Our target is the putative cytotoxic translational repressor of a toxin-antitoxin stability system from Actinomycetota.

Here is its sequence: MTFYIVVTRTAGRQLAERLSESAATACVEFLFGPLADEPHRVGAPLRAPFTGQWRARRGEYRVRYRIDDANGIVYVLDIDHRR

And here is the starting nanobody, numbered sequentially along the chain rather than by an antibody scheme: EVQLVESGGGLVQPGGSLRLSCAASGRLFRLLALAWYRQAPGKGRELVAGITTNGGTAYADSVKGRFTISRDNAKNTLYLQMNSLRPEDTAVYYCVAQFGIYDANYLYFPEDFLYWGQGTLVTVSS

Predicted complex (target, then binder):
Amino acid sequence: MTFYIVVTRTAGRQLAERLSESAATACVEFLFGPLADEPHRVGAPLRAPFTGQWRARRGEYRVRYRIDDANGIVYVLDIDHRR
Amino acid sequence: EVQLVESGGGLVQPGGSLRLSCAASGRLFRLLALAWYRQAPGKGRELVAGITTNGGTAYADSVKGRFTISRDNAKNTLYLQMNSLRPEDTAVYYCVAQFGIYDANYLYFPEDFLYWGQGTLVTVSS
Repeated sequence: MTFYIVVTRTAGRQLAERLSESAATACVEFLFGPLADEPHRVGAPLRAPFTGQWRARRGEYRVRYRIDDANGIVYVLDIDHRR
Repeated sequence: EVQLVESGGGLVQPGGSLRLSCAASGRLFRLLALAWYRQAPGKGRELVAGITTNGGTAYADSVKGRFTISRDNAKNTLYLQMNSLRPEDTAVYYCVAQFGIYDANYLYFPEDFLYWGQGTLVTVSS
């Protein structure tokens, strides 16, 4: 099942402000490819205080997201540079 | 923050032409999917034409063959060339954007577009 990806306004701003152009491109391709296809596999669930949310780590960036399994939607909440 | 500013609307006679432009802010324009939506009085918002992030296009059946969408990534600008205009094309036209729509079928869902311009009025009237 392919999930709908919603890039929140916060995450969209972070793409533009926090990542290089090449990292932002790779991030967008990840969001709308592997993340959309397998959101439970490409990241890991988080614990408190972010219980119910997930994080995926990729070379230059990390993504925090929430999965709405009932509606088939992934909400991309936060995007940041890795280290 | 992505900001969108439309221009090019106006009054035109049936059969005439207009070209709409949408200037977008930001350095990641080429990662945006872009579209024109319109809303006529008493009607909902409908897709007119859209371009996915990877260049796929979609057109409403009512405008196929008459309207052409294009983008210029170097100028951060989206265009809509409207030919053979009809009174039923009268509407407010909105430039809309969202990161990362790669499947043209998703262009038909206005709730998927986070960024909306203020709109430009097109009136087609004798």

All the structures are computer models, and every effect on binding is predicted from them rather than measured.

Let's begin with F109R, in the binder's CDR3 loop, where Phe109 has no stable contact with the target. Predicted affinity increases sharply, and this variant becomes the parent sequence, the one we build on and compare against. Arg109 only grazes the target's Tyr4, while binder Leu28 loses touch with target Leu15. A charged side chain may suit this spot better than an unpartnered hydrophobic ring, but the contacts don't explain so large a gain.

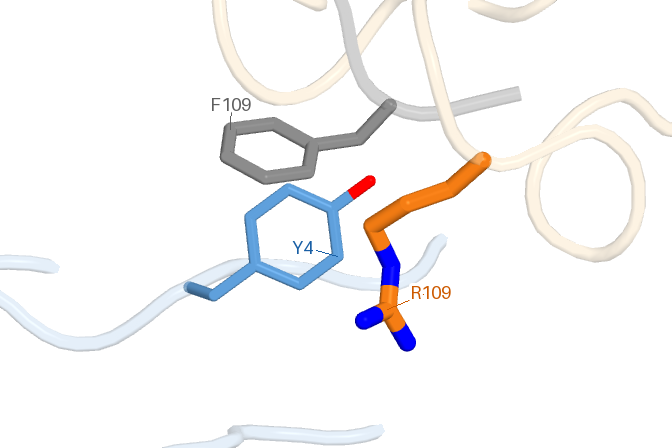
Here is F109R beside target Tyr4, with the old side chain in gray, the new one in orange and the target in blue. Dashes in these pictures mark polar contacts in a single prediction; the text counts only contacts that most of the models share.

The second trial takes us to CDR1 with L31V. Leu31 rests against Ala24 and Thr25 on a target helix. The variant underperforms in silico by a wide margin, so leucine stays. The nanobody now adopts a different pose, with Val31 against the target's Val7 and Phe32. Valine is shorter and branches closer to the backbone, so it may be unable to fill leucine's place on the helix.

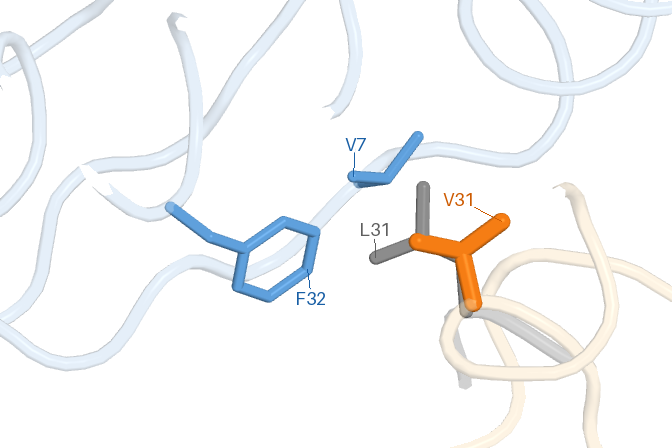
L31V is shown with target Val7 and Phe32, the old binder superimposed on the new pose.

Back in CDR3, consider D112V. Asp112 lies against Tyr4, on a target strand, and forms a hydrogen bond with it. Predicted binding is reduced, and we keep the aspartate. Valine still touches Tyr4, but its side chain has no oxygen to accept a hydrogen bond, which is the likely cost.

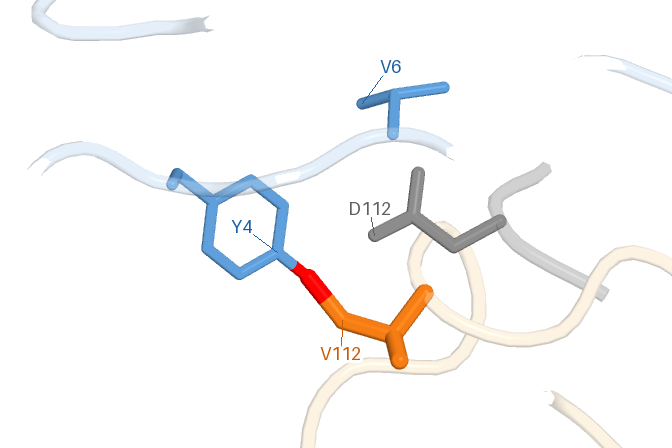
This view shows D112V with the target's Tyr4 and Val6.

Next is Q98K, also in CDR3, where Gln98 forms a hydrogen bond to the backbone of target Val7. This variant outperforms the parent sequence in silico, so Lys98 is carried forward alongside Arg109. The lysine bonds to target Tyr4 instead, and its neighbors rearrange. Binder Tyr106 settles against target Ile5 and hydrogen-bonds to its backbone, binder Ile101 replaces Tyr102 against target Phe32, and binder Asp112 lies less snugly on Tyr4. The benefit plausibly comes from a better fit of the whole loop along the target strand.

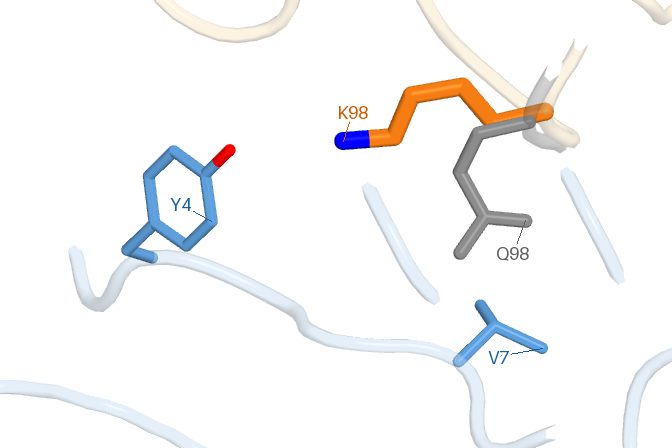
Q98K appears here with target Tyr4 and Val7.

Two residues along, we have G100R. Gly100 makes only glancing contact with Val28 and Phe32 on the target helix. Predicted affinity decreases steeply, and the mutation is dropped. Yet the arginine looks well placed, leaning on both residues and forming a salt bridge with target Glu29. The price seems to be paid elsewhere: binder Ile101 leaves Phe32, Tyr106 loses its bond to the target backbone, and Leu28 changes partners. Making room for arginine may push the loop out of position.

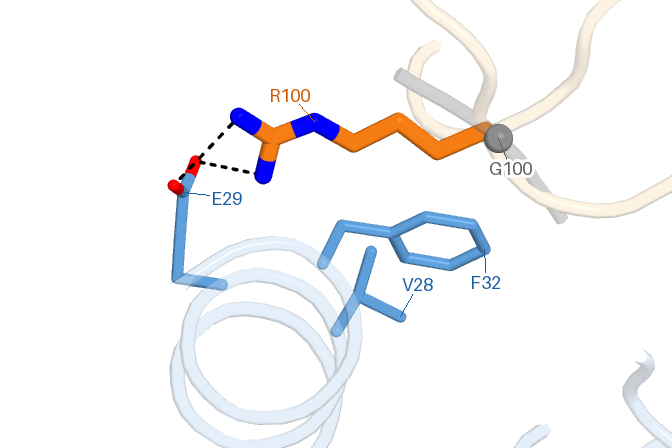
Target Val28, Glu29 and Phe32 are drawn around G100R.

The sixth trial is N105I, at a CDR3 asparagine that just brushes target Tyr4. Predicted binding is essentially unchanged, so the parent sequence stands. Isoleucine brushes Tyr4 just as lightly, and binder Leu114 picks up a contact with target Thr8. This position probably sits too near the edge of the interface for its polarity to matter much.

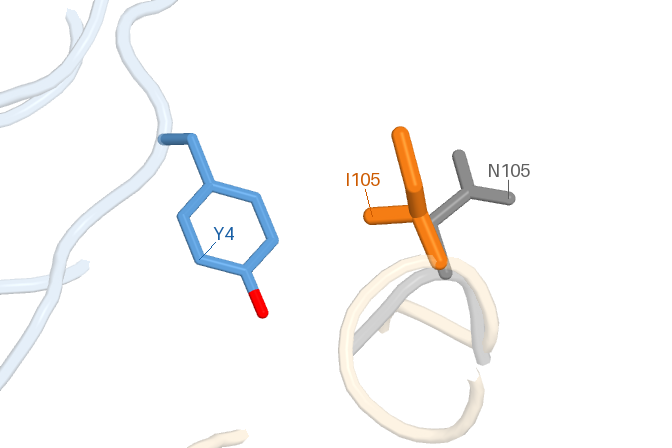
We see N105I alongside the target's Tyr4.

Now take R109Y. In the current parent sequence, Arg109 lies against target Tyr4. With tyrosine there, predicted affinity decreases, and we retain arginine. The new ring scarcely reaches Tyr4, and binder Tyr106 loses both its packing and its hydrogen bond at target Ile5. On the helix, binder Tyr102 takes over Phe32 from Ile101, and Leu31 reaches target Val28. Those contacts apparently don't compensate for a looser hold on the strand.

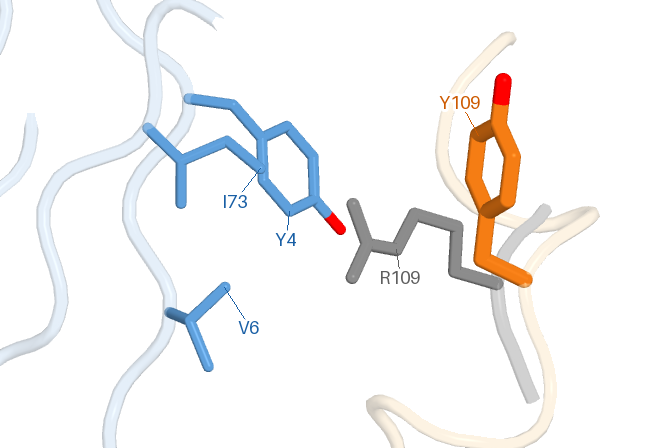
R109Y is pictured with target Tyr4, Val6 and Ile73.

What about I101V? This mutation trims one carbon from a CDR3 side chain that rests on target Phe32. It underperforms in silico and is set aside. Val101 has no lasting contact with the target. Binder Tyr102 moves onto Phe32 and a few contacts form elsewhere, but Tyr106 lets go of both target Ile5 and Phe32. That disturbance may matter more than the contact lost at position 101 itself.

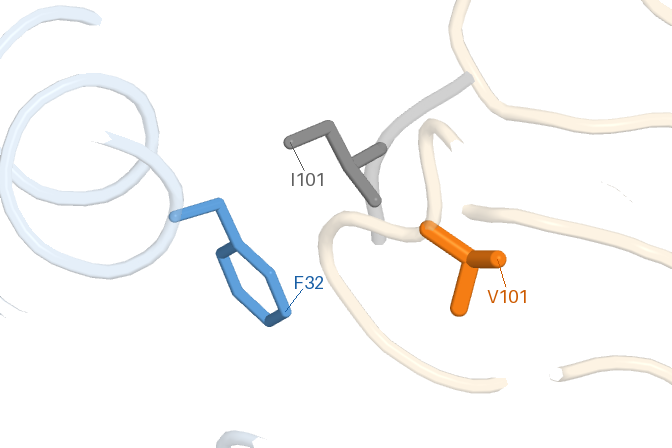
Here we have I101V and the target's Phe32.

We move to CDR2 for N54S, where Asn54 makes no consistent contact with the target. Predicted binding is reduced, so asparagine remains. Serine finds no partner either, but among several shifts elsewhere, binder Tyr106 again comes away from target Ile5 and Phe32. An indirect effect on CDR3 is possible, though the contacts don't tell us how it would arise.

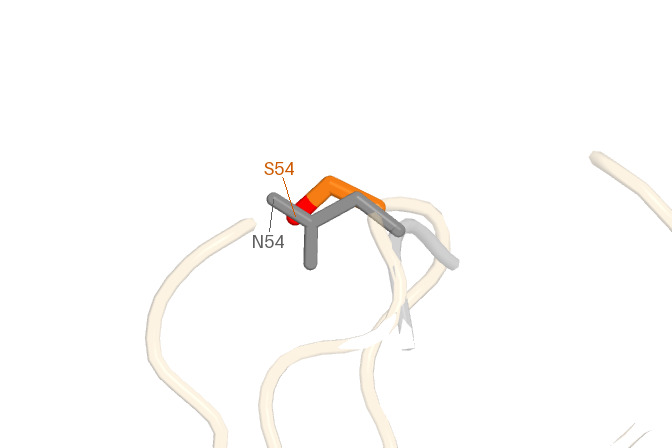
N54S is shown alone, with no target residue close enough to draw.

The tenth trial, I101G, removes the side chain that Ile101 places against target Phe32. Predicted binding is improved, and Gly101 joins Lys98 and Arg109 in the parent sequence. Glycine hardly meets Phe32, but binder Tyr102 steps in. Although binder Leu114 loses a contact with target Val7, Tyr106 keeps its hold on the strand, as it did not with valine. So size alone is not the explanation. Glycine may allow a backbone shape that is difficult for the beta-branched isoleucine and valine.

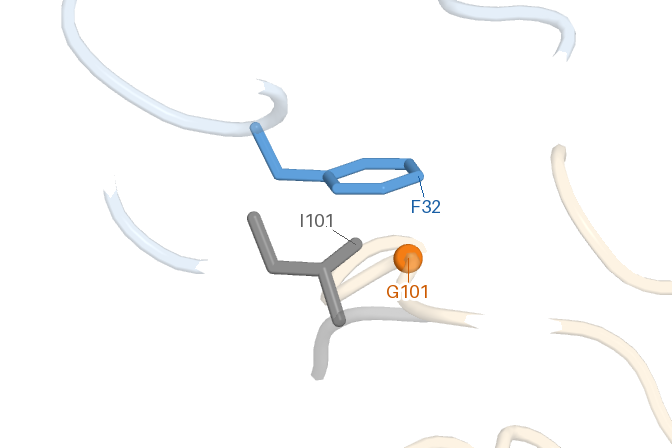
This close-up shows I101G with target Phe32.

With Gly101 in place, R109Y comes up again, and Arg109 still lies against target Tyr4. This time predicted binding is about unchanged, and the parent sequence keeps its arginine. Tyr109 maintains the packing with Tyr4, and binder Tyr106 stays on target Ile5. Compare that with the seventh trial: the cost of a mutation seems to depend on whether the surrounding loop can accommodate it.

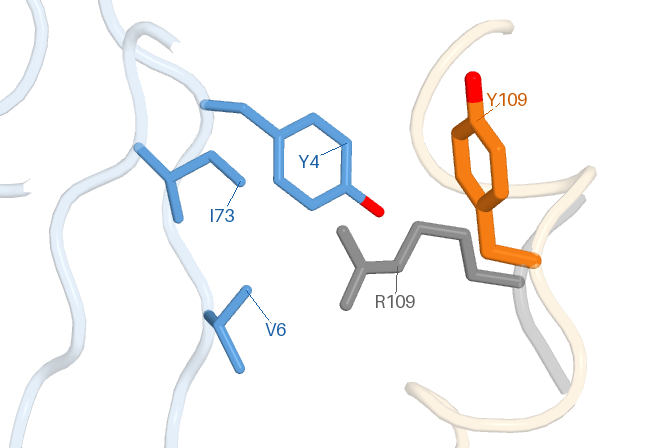
R109Y, now in the Gly101 background, is drawn with target Tyr4, Val6 and Ile73.

Next comes Y102T, which replaces the CDR3 ring now leaning on target Phe32. The variant performs about level with the parent sequence in silico and is not adopted. Thr102 makes no persistent contact, and binder Phe99 slips off target Ala16. Evidently the Tyr102 contact contributes little, which also makes it an unlikely explanation for the gain from glycine next door.

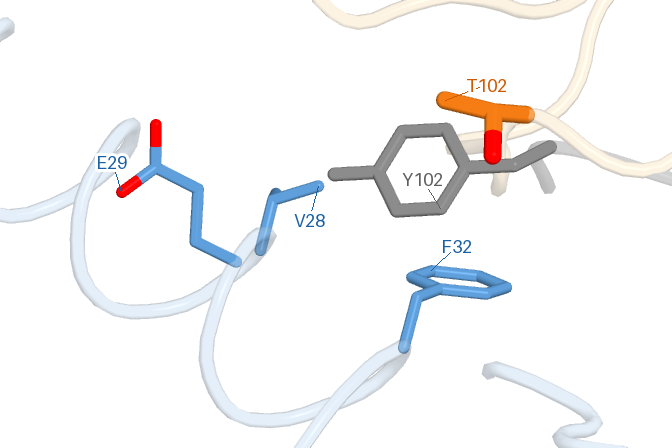
Y102T appears with the target's Val28, Glu29 and Phe32.

Now consider G101F, where the glycine only skims target Phe32. We get a large decrease in predicted affinity, so Gly101 stays. Phe101 presses against target Glu29 and Phe32, and binder Tyr102 loses its place there. Since we have just seen that contact go at little cost, the likelier problem is that a bulky residue restricts a loop that benefits from glycine's freedom.

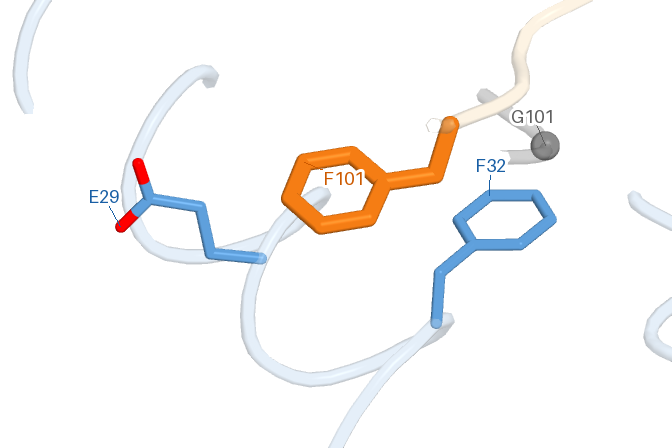
Here is G101F with target Glu29 and Phe32.

The fourteenth trial is D112M, at the aspartate that hydrogen-bonds to target Tyr4. The variant underperforms the parent sequence in silico, and we leave it behind. Methionine spreads across the target's Tyr4, Val6 and Ile73, and some CDR1 contacts shift. But the aspartate's hydrogen bond is gone, and so is the one from binder Lys98 to Tyr4. As with valine, hydrophobic contact appears to be a poor exchange for these polar interactions.

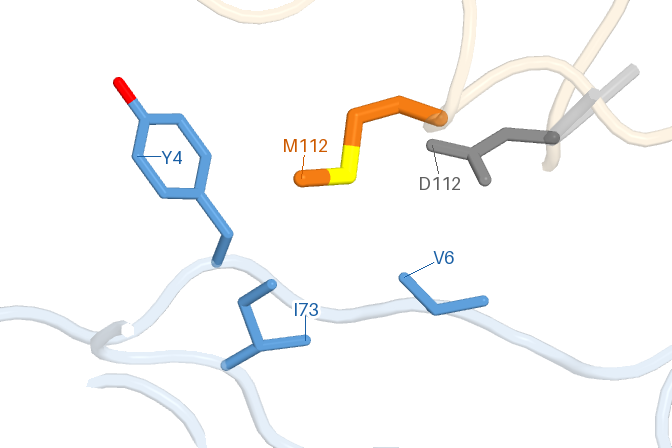
D112M is shown among target Tyr4, Val6 and Ile73.

With N105F, an aromatic ring replaces the asparagine at the fringe of target Tyr4. Predicted affinity holds roughly steady, and Asn105 is retained. Phenylalanine does make fuller contact with Tyr4, with no changes elsewhere. Asparagine, isoleucine and phenylalanine all fare alike, which suggests a tolerant position where extra packing earns little.

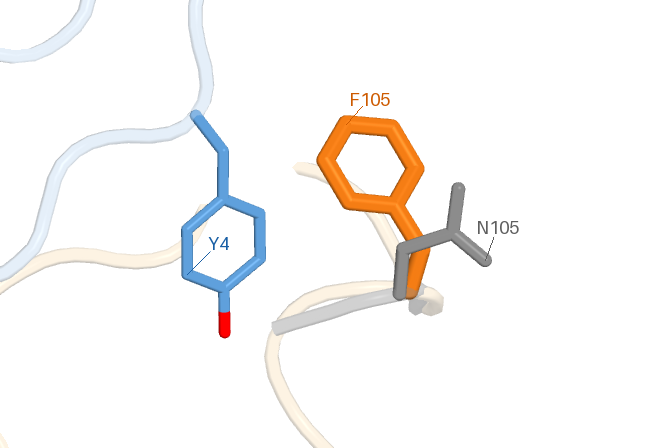
This view pairs N105F with the target's Tyr4.

Over in CDR1, we try R30N. Arg30 lies along target Glu21, forms a salt bridge with it, and hydrogen-bonds to target Thr25. Predicted binding is practically unchanged, and the parent sequence stays as it is. Asn30 keeps none of those contacts, though binder Arg27 gains a hydrogen bond to the backbone of target Leu15. That may compensate, or the salt bridge may be worth little because water competes for both charges.

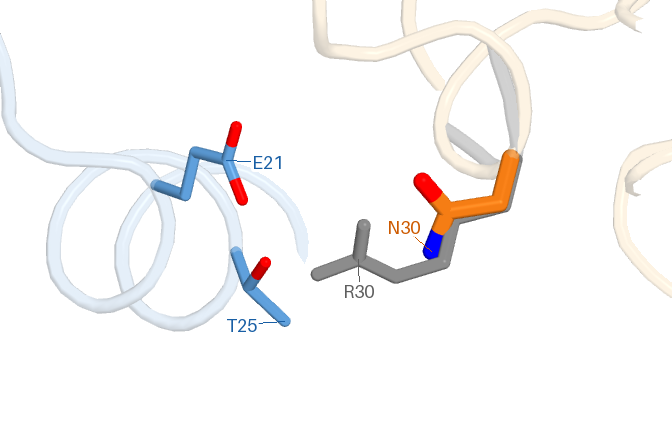
R30N is drawn with target Glu21 and Thr25.

Then we have G101Y, again at the glycine in faint contact with target Phe32. Predicted binding is greatly reduced, and the mutation is not kept. Tyr101 sits against Phe32, but binder Phe99 shifts from target Ala16 to Val7, and Tyr106 loses its hydrogen bond to target Ile5. Taken with the phenylalanine result, this suggests that the loop cannot comfortably house a large ring here.

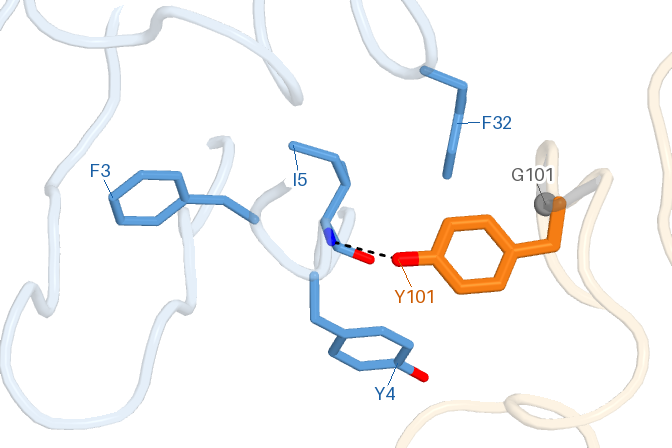
Target Phe3, Tyr4, Ile5 and Phe32 are shown with G101Y.

In Y102V, a small branched side chain replaces the tyrosine resting on target Phe32. The variant roughly matches the parent sequence in silico, so Tyr102 remains. Val102 has no regular partner on the target, and the other contacts hold. Just as with threonine, the ring looks dispensable.

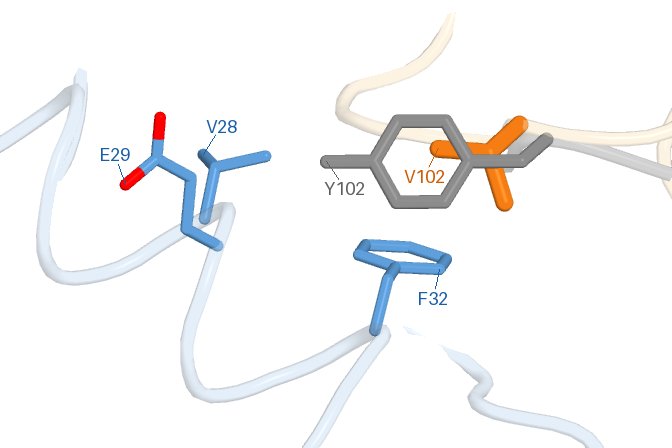
We see Y102V with target Val28, Glu29 and Phe32.

The best design overall is therefore the one from the tenth trial, which carries Q98K, I101G and F109R. It far outperforms the starting nanobody in silico, and its interface is predicted with confidence.

Here is its sequence: EVQLVESGGGLVQPGGSLRLSCAASGRLFRLLALAWYRQAPGKGRELVAGITTNGGTAYADSVKGRFTISRDNAKNTLYLQMNSLRPEDTAVYYCVAKFGGYDANYLYRPEDFLYWGQGTLVTVSS

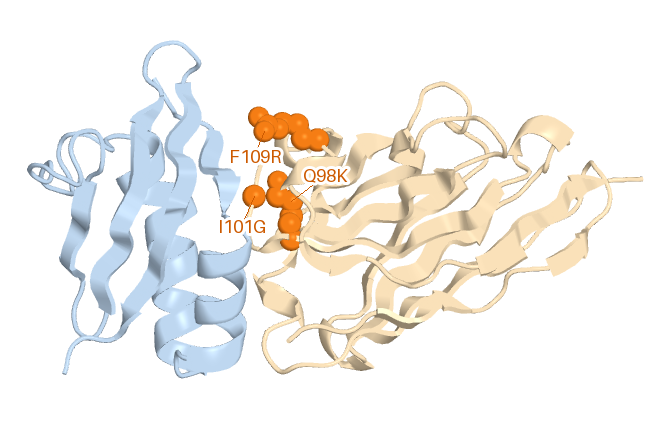
The whole complex shows the target in pale blue and the binder in pale orange, with orange spheres marking the side chains that differ from the start.

So what does this target want from a binder? Along its strand, the predictions favor polar partners around Tyr4: lysine at binder position 98 and aspartate at 112 for hydrogen bonds, and arginine at 109, though tyrosine does about as well once Gly101 is present. They also favor keeping binder Tyr106 bonded to the backbone of target Ile5. Every variant that loses that bond underperforms in silico, although Tyr106 itself is never mutated.

On the target's helices, the predictions favor leucine at binder position 31, against Ala24, Thr25 and Val28, and glycines at 100 and 101, near Phe32. The binder's Leu28, Phe99 and Leu114 add hydrophobic packing and Arg27 bonds to the target backbone, but no trial tests them directly. Positions 30, 102 and 105 tolerate the substitutions we have seen.

What the predictions discourage is shortening Leu31 to valine, making position 112 hydrophobic, or putting a large side chain at 100 or 101. Several of those mutations add contacts of their own and still lower predicted affinity, so judge each side chain by what happens to the whole loop around it.